Q: The target is a TNase-like domain-containing protein from Hyphomicrobiales, and the binder is a 90-residue minibinder.
Target sequence: MNRDHISLPHRLRTASRLICKSFITFAALSALTTGALSGSSCGRKICALDGDTVVIGREHIRIANIDAPELRRSKCDAEKRLAVVAKRRLEELLAGARLHVNRGDPETGRTSDRYGRTLATIQVDDRDVGDILVSEGLARNWTGKRQPWCN
Starting binder sequence: MITLEELLASNPAAQKLFDELADGYDSMSEADKKEFRDALAEYVASGGKISPTLSHYIVKYTSLDPEGELTDEDFDLIYRGAYEYAMANP

Predicted starting complex, target first:
Amino acid sequence: MNRDHISLPHRLRTASRLICKSFITFAALSALTTGALSGSSCGRKICALDGDTVVIGREHIRIANIDAPELRRSKCDAEKRLAVVAKRRLEELLAGARLHVNRGDPETGRTSDRYGRTLATIQVDDRDVGDILVSEGLARNWTGKRQPWCN
Amino acid sequence: MITLEELLASNPAAQKLFDELADGYDSMSEADKKEFRDALAEYVASGGKISPTLSHYIVKYTSLDPEGELTDEDFDLIYRGAYEYAMANP
Repeated sequence: MNRDHISLPHRLRTASRLICKSFITFAALSALTTGALSGSSCGRKICALDGDTVVIGREHIRIANIDAPELRRSKCDAEKRLAVVAKRRLEELLAGARLHVNRGDPETGRTSDRYGRTLATIQVDDRDVGDILVSEGLARNWTGKRQPWCN
Repeated sequence: MITLEELLASNPAAQKLFDELADGYDSMSEADKKEFRDALAEYVASGGKISPTLSHYIVKYTSLDPEGELTDEDFDLIYRGAYEYAMANP
């Protein structure tokens, strides 16, 4: 039942991809196990992907009031180091006893972004986690666009 | 008005996002490929509504557009392009 020996003439693929017909990537082989994940991708009820993104089941929540350094796509070592700290701190805050996810961006009224992530603010034990991360230097208030973390 | 090919040729961020979606799809298990195709089909059928399932795959396999270089219309063109790619490569 396998018909997937698609393959190869790899030298053509650049042209095909420009025409939306590329078939293969070499690099993606190791990145995967997603299929095994039919449940939560983090093994917990709620977890952080980075300092401004939270996962509950399949729902990806973007914390609407902040911008945090990128963990997966950091542009310099300083950003990556700060992103590790921000993610860990967000995980700690999310382990608090009383979690409230307030869905919707309070500034724009949007409920989701252009990637389908839920826009929300998050409170734990009556404290806004975005405000906490900003006060600790681990995120910035969201200004409508991302600001650089490297320079 | 602009085609996907024109967008990809003129906008490096669009090319990158499309390539990540195509490469991500090609790397998926057969079960995930089917799930992604079904989610893309729902996107097209709904007139552009992104389900949580589709969002899961977009977030997992792409770097999104962190520099804000794409418009909502560009995203729609790219996601519809991913649908066509996935249907052509079951």
How are the designs judged?

A: By computation alone: the structures are modelled, and every verdict on binding rests on a predicted score for the interface, not a measurement.

Q: The starting design is the current lead. Round one makes three replacements: F18N in helix 2, I50S in a loop and K60E in helix 4. Briefly: the trio and predicted binding?

A: Impairs it, by a large margin; the lead stays. Ile50 packs on the target's Tyr115 and Gly116, and Lys60 makes a backbone hydrogen bond to the target's Arg72. Phe18 has no steady target contact. With all three changed, the model finds no pose it trusts. Swapping greasy Ile50 for small, polar serine probably costs packing, but the trio can't be separated.

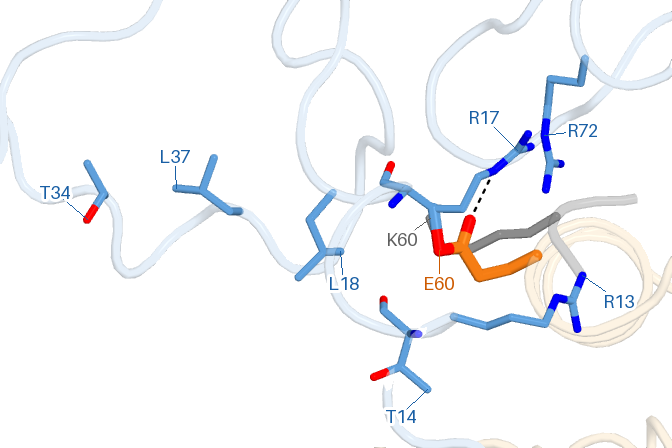
Close-up of K60E near the target's Arg17 and Arg72, with the old side chain gray, the new one orange and the target's residues blue. Throughout, dashed lines are the polar contacts of just the one model drawn; a bond that most other predictions lack is treated as absent in the text.

Q: Round two tries F18Y and A22V in helix 2, with V59T in helix 4. Estimate whether they improve, impair or maintain binding.

A: Likely impair it: the prediction is plainly worse, and the lead stands. Val59 packs on the target's His60 and Arg117, and its backbone hydrogen-bonds to Arg72. Threonine is similar in size but more polar, which may suit that packing less well. Phe18 and Ala22 have no steady target contact, so their share is unknown. The predicted complex is again too uncertain to read.

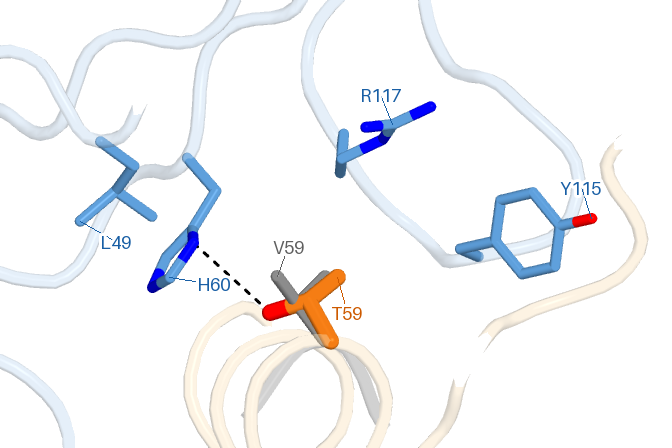
Close-up of V59T with the target's Leu49, His60, Tyr115 and Arg117.

Q: Round three combines E5I in helix 1, D65I in a loop and F75W in helix 5. Is predicted binding lost?

A: No, it's preserved, at about the same level, so the lead doesn't change. Trp75 packs on the target's Arg114 and Tyr115 just as Phe75 does, presumably because both are large and aromatic. Residue 65 keeps its backbone hydrogen bond to Tyr115, which doesn't depend on the aspartate side chain. Residue 5 touches nothing steadily before or after. The pose shifts, and Leu70 loses its backbone hydrogen bond to Arg114.

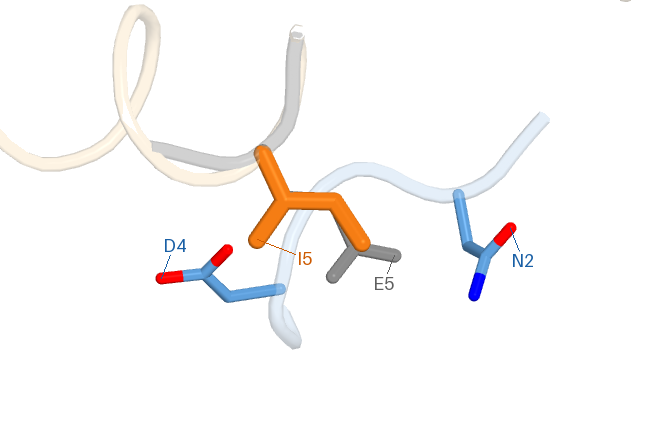
Close-up of E5I with the target's Asn2 and Asp4, the old binder laid onto the new pose.

Q: Round four removes two acids and a hydroxyl: E35M in helix 3, T53V in helix 4 and D72A in helix 5. Does predicted binding survive intact?

A: No, it weakens greatly, and the lead is kept. Glu35 forms a salt bridge with the target's Arg58, Thr53 hydrogen-bonds to that same arginine, and Asp72 forms a salt bridge with Arg114. None of the new side chains can carry a negative charge to an arginine, which likely hurts. The model offers no reliable pose, and which loss matters most stays open.

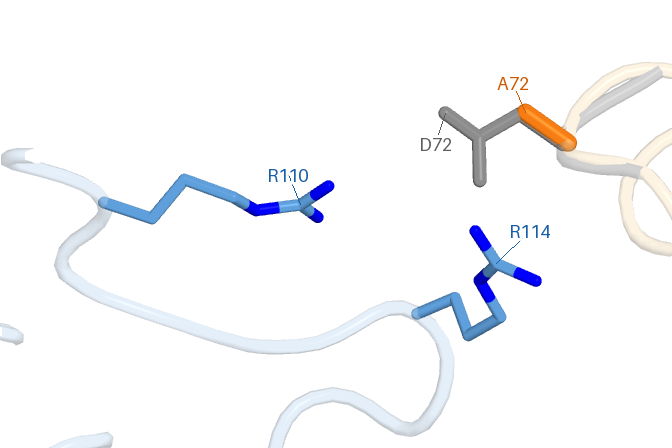
Close-up of D72A with the target's Arg110 and Arg114, the variant laid onto the earlier design's pose.

Q: Round five stays in helix 5, with D72L, F75V and Y79W. Can you tell me whether they improve or worsen predicted binding to the target?

A: They worsen it, again by a large margin; the lead holds. All three original residues meet Arg114: Asp72 by a salt bridge, Phe75 by packing that also takes in Tyr115, and Tyr79 by a side-chain hydrogen bond to the arginine's backbone. Leucine lacks the charge and valine the aromatic ring, a likely part of the cost. No dependable pose emerges to show more.

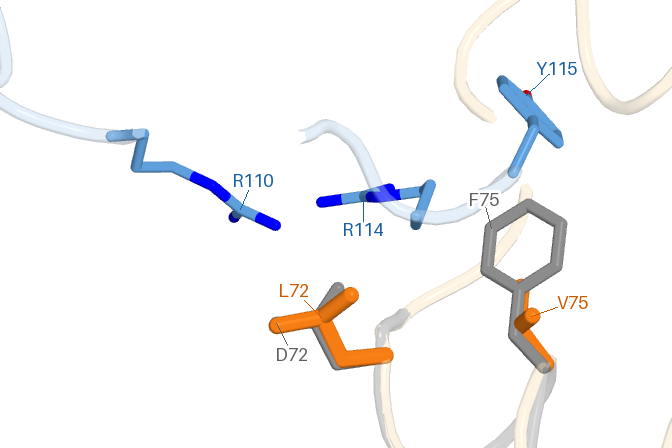
Close-up of D72L and F75V with the target's Arg110, Arg114 and Tyr115, the variant laid onto the earlier design's pose.

Q: Round six makes L4E in helix 1, K16R in helix 2 and G68D in a loop. Is predicted complex formation favoured or disfavoured?

A: Favoured: the design ranks better, and all three replacements carry forward into a new current lead. Directly, they do little. Glu4 has no steady target contact, Arg16 sits near the target's Arg73 with the same charge, and Asp68 only grazes Tyr115. But the pose shifts, and the unchanged Asp65 gains a salt bridge with Arg73. That pairing of opposite charges may help; which replacement brings it about isn't clear.

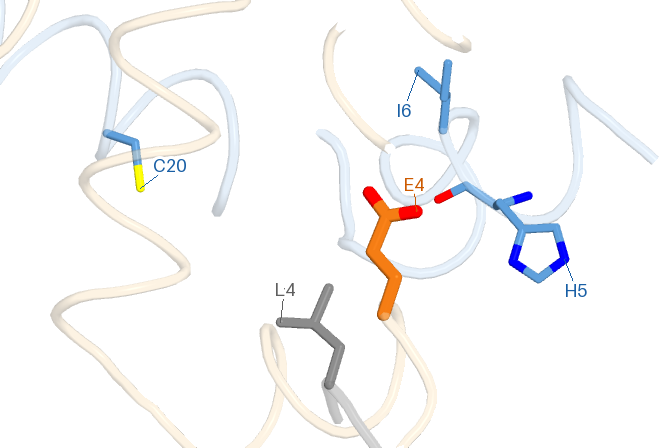
Close-up of L4E with the target's His5, Ile6 and Cys20.

Q: Round seven tests F18Y again, this time with Y57F in helix 4. Briefly: the pair and predicted binding?

A: Impairs it, strongly, so the lead is unchanged. The two edits simply move a hydroxyl group, adding one at 18 and removing one at 57. Neither original residue has a steady target contact, so the interface doesn't explain the drop. The variant's modelled pose is too doubtful to help.

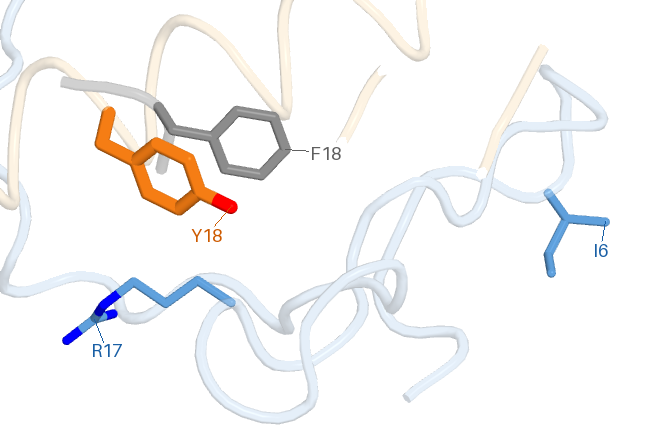
Close-up of F18Y with the target's Ile6 and Arg17.

Q: Round eight brings in three aromatics: D23Y in helix 2, S63W in a loop and D72F in helix 5. Estimate whether they improve, impair or maintain binding.

A: Likely impair it, and badly; the lead remains. Asp23 packs on the target's Lys21, Ser63 packs on and hydrogen-bonds to Arg73, and Asp72 has its salt bridge with Arg114. Two acids beside basic residues are gone, a probable cost. Tryptophan is also far bulkier than serine, but its own effect can't be isolated, and the model commits to no arrangement.

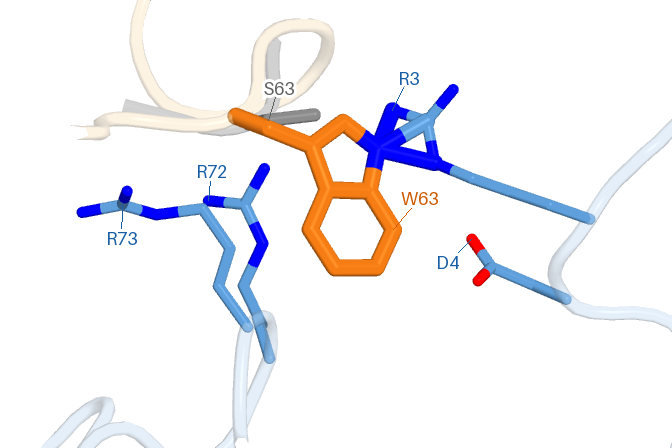
Close-up of S63W with the target's Arg3, Asp4, Arg72 and Arg73.

Q: Round nine pairs H56Y in helix 4 with S63P in the loop after it. Is predicted binding lost?

A: No, it's preserved: about equal, so the lead stays without these edits. Tyr56 packs on the target's Arg58 and His60 as His56 does, one aromatic ring standing in for another. Pro63 gives up the serine's side-chain hydrogen bond to Arg73 but packs on Arg72 and Arg73 and makes a backbone hydrogen bond to Arg73. The pose shifts, and Asp65 gains a salt bridge with Lys75.

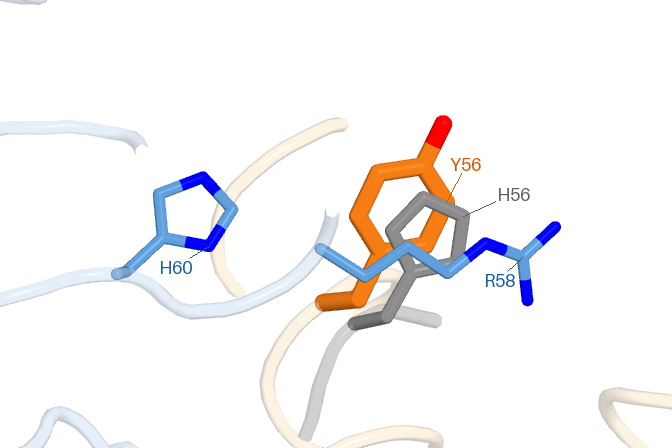
Close-up of H56Y with the target's Arg58 and His60.

Q: Round ten tries T62I in a loop, with E84V and Y85K near the end of helix 5. Does predicted binding survive intact?

A: No, it drops sharply, and the lead is retained. Yet Ile62 keeps the backbone hydrogen bond to the target's Arg72, and positions 84 and 85 have no steady target contact either way. The pose shifts and Ser63 loses its hydrogen bond to Arg73. That seems a small change for so large a fall, so the contacts leave it mostly unexplained.

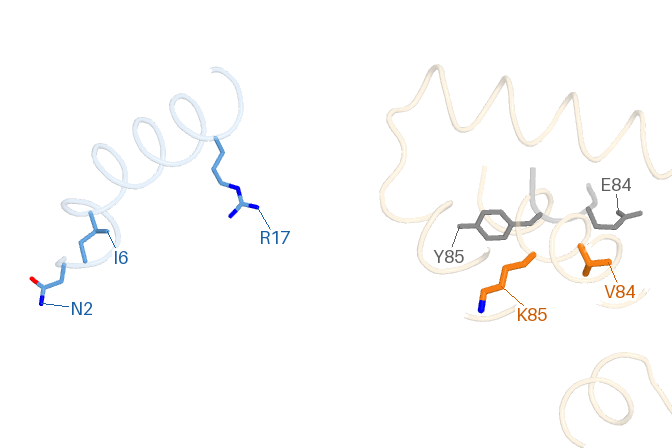
Close-up of E84V and Y85K with the target's Asn2, Ile6 and Arg17.

Q: Round eleven makes S55N in helix 4 and Y85H in helix 5. Can you tell me whether they improve or worsen predicted binding?

A: They worsen it, by a wide margin; the lead survives. Ser55 packs on the target's Gly116, and its side chain hydrogen-bonds to the backbone of Tyr115 and Gly116. Asparagine is also polar but larger, so it may fit less well there. Tyr85 has no steady target contact, though its replacement could still matter. The new pose isn't trustworthy.

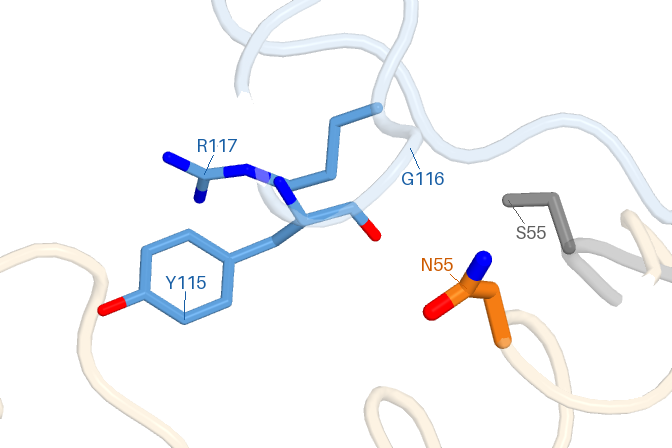
Close-up of S55N with the target's Tyr115, Gly116 and Arg117.

Q: Round twelve replaces two prolines: P52K at helix 4 and P66A in a loop. Is predicted complex formation favoured or disfavoured?

A: Favoured: it ranks better, and both replacements join the current lead. Pro52 scarcely meets the target's Arg58, whereas Lys52 packs on Glu59, its opposite in charge, and hydrogen-bonds to Thr118. Ala66 gives up packing on Glu70 and Arg146 but gains a backbone hydrogen bond to Tyr115. The pose shifts and Glu67 loses its salt bridge with Lys75. The lysine's new contacts are a plausible source of the gain, though the pair was tested together.

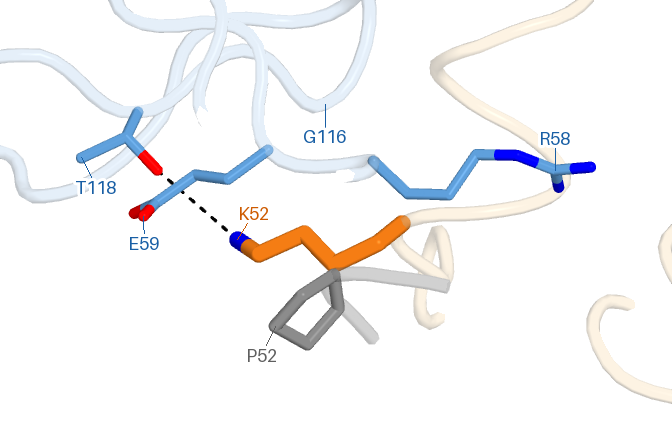
Close-up of P52K with the target's Arg58, Glu59, Gly116 and Thr118.

Q: Round thirteen reverses the charge at that position with K52E, and adds D72E and F75R in helix 5. Briefly: the trio and predicted binding?

A: Impairs it, heavily; the lead stays. Glu52 would put a negative charge near the target's Glu59, and Arg75 a positive one near Arg114, where Phe75 packs. Both clashes of charge are likely costs. D72E keeps the charge on a longer side chain, and its own effect is hidden in the group. No pose is predicted with confidence.

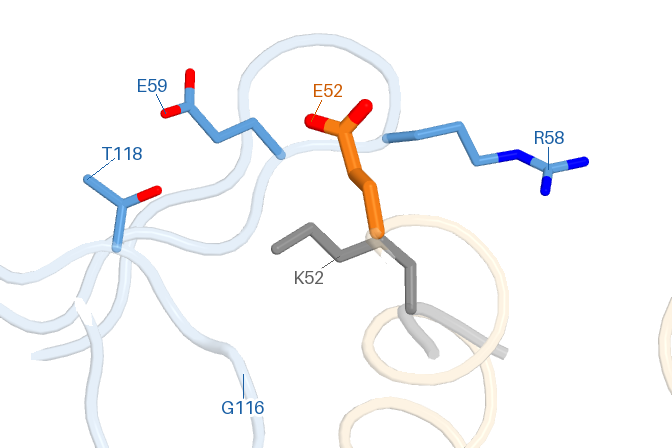
Close-up of K52E with the target's Arg58, Glu59, Gly116 and Thr118.

Q: Round fourteen makes L64H and L70M in loops, with E84F in helix 5. Estimate whether they improve, impair or maintain binding.

A: Likely maintain it: the rank is about the same, and the lead doesn't move. His64 still packs on the target's Tyr115 and adds Arg117, so a ring seems able to replace leucine here. Met70 loses the backbone hydrogen bond to Arg114, and Lys52 no longer packs on Glu59. Residue 84 has no steady target contact before or after.

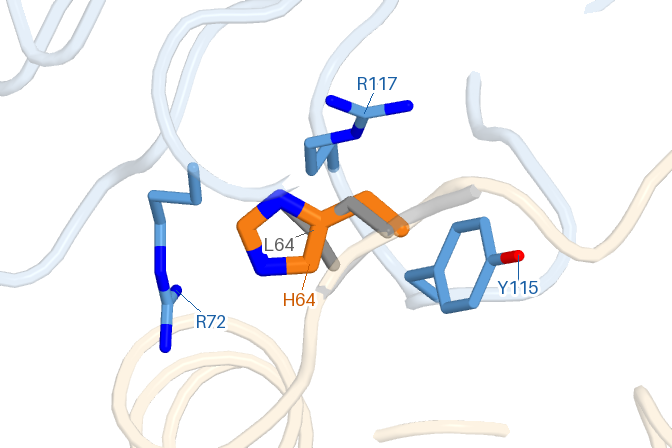
Close-up of L64H with the target's Arg72, Tyr115 and Arg117, the old binder laid onto the new pose.

Q: Round fifteen trims the same loops with L64A and L70V, alongside D26E in helix 2. Is predicted binding lost?

A: Yes, it declines steeply, and the lead is kept. Ala64 still packs on the target's Tyr115 but is much smaller, which may weaken the packing. Val70 keeps its backbone hydrogen bond to Arg114; Glu26 loses a faint contact with Arg17. As the pose shifts, Ile58 comes off Tyr115, and Ala66 and Tyr79 lose hydrogen bonds. Asp65 gains a salt bridge with Arg117 but also nears Asp50, a like charge.

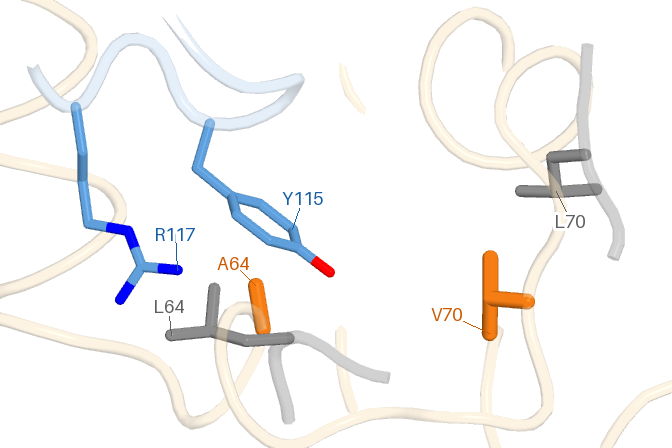
Close-up of L64A and L70V with the target's Tyr115 and Arg117.

Q: Round sixteen returns to H56Y, now with A82V in helix 5 and P90R at the binder's last residue. Does predicted binding survive intact?

A: Yes, and it improves: all three replacements carry forward into a new lead. Tyr56 packs on the target's Arg58 but no longer on His60. Val82 and Arg90 have no steady target contact. The listed contacts don't account for the gain, and H56Y came out level in its earlier pairing, so it can't be given the credit.

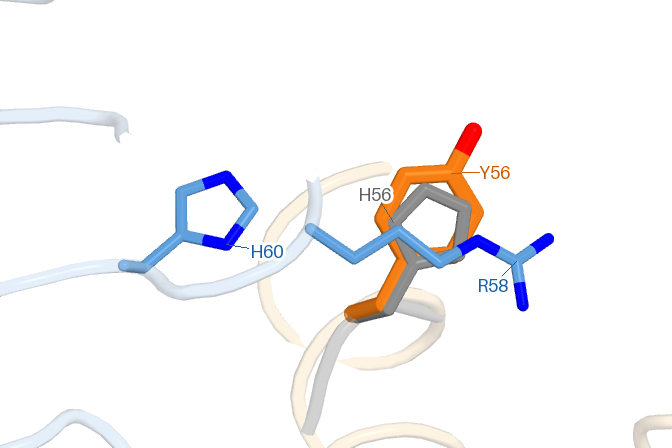
Close-up of H56Y with the target's Arg58 and His60, the old binder laid onto the new pose.

Q: Round seventeen tries D19W and A22E in helix 2, with I50Q in the loop before helix 4. Can you tell me whether they improve or worsen predicted binding?

A: They worsen it, by a great deal, so the lead stands. Ile50 packs on the target's Tyr115 and Gly116, and polar glutamine is probably a poorer match for that packing. Asp19 and Ala22 have no steady target contact, so any part they play is unexplained. The model can't place the variant reliably.

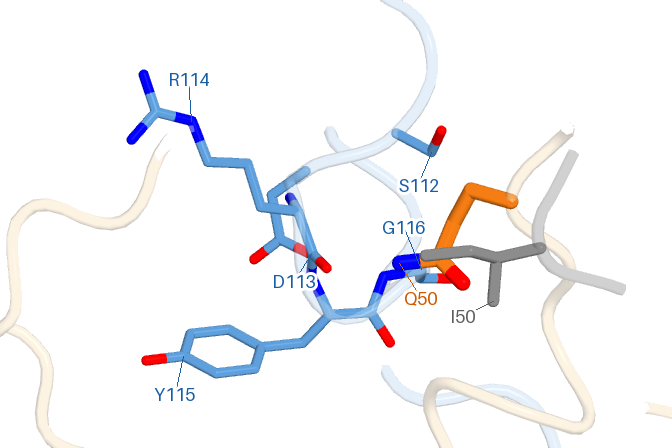
Close-up of I50Q with the target's Asp113, Arg114, Tyr115 and Gly116, the variant laid onto the earlier design's pose.

Q: Which design ends up best?

A: The one from round sixteen, predicted to be far better than the start. It carries L4E, K16R, P52K, H56Y, P66A, G68D, A82V and P90R.
Final binder sequence: MITEEELLASNPAAQRLFDELADGYDSMSEADKKEFRDALAEYVASGGKISKTLSYYIVKYTSLDAEDELTDEDFDLIYRGVYEYAMANR

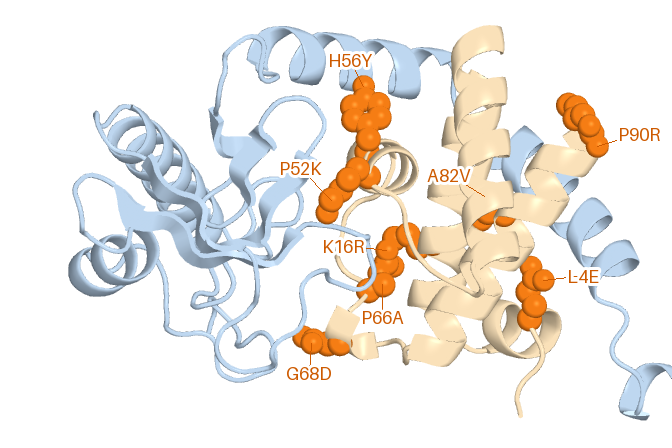
The whole final complex, with the target pale blue, the binder pale orange, and the side chains that differ from the start as orange spheres.

Q: What does this target want from a binder?

A: The predictions favour acids facing its arginines: Glu35 towards Arg58, Asp72 towards Arg114 and, in the final pose, Asp65 towards Arg73. Every replacement of Asp72 sits in a group that fails, even glutamate. Asp65 is less certain, since D65I was tolerated before its salt bridge appeared.

Around Tyr115 and Gly116, they favour a greasy residue at 50, a large aromatic at 75 and bulk at 64, where histidine passes but alanine falls in a losing group. Val59 and the small Ser55 also look worth keeping. Position 56 takes histidine or tyrosine, and lysine at 52 suits the neighbourhood of Glu59.

What to avoid, as far as grouped edits can show, is polar side chains at 50, lost or reversed charge at 35, 52 and 72, and a small or positive residue at 75. Care is also due away from the interface: every group that changes Phe18, Ala22 or Tyr85 does worse, although none of them has a steady target contact.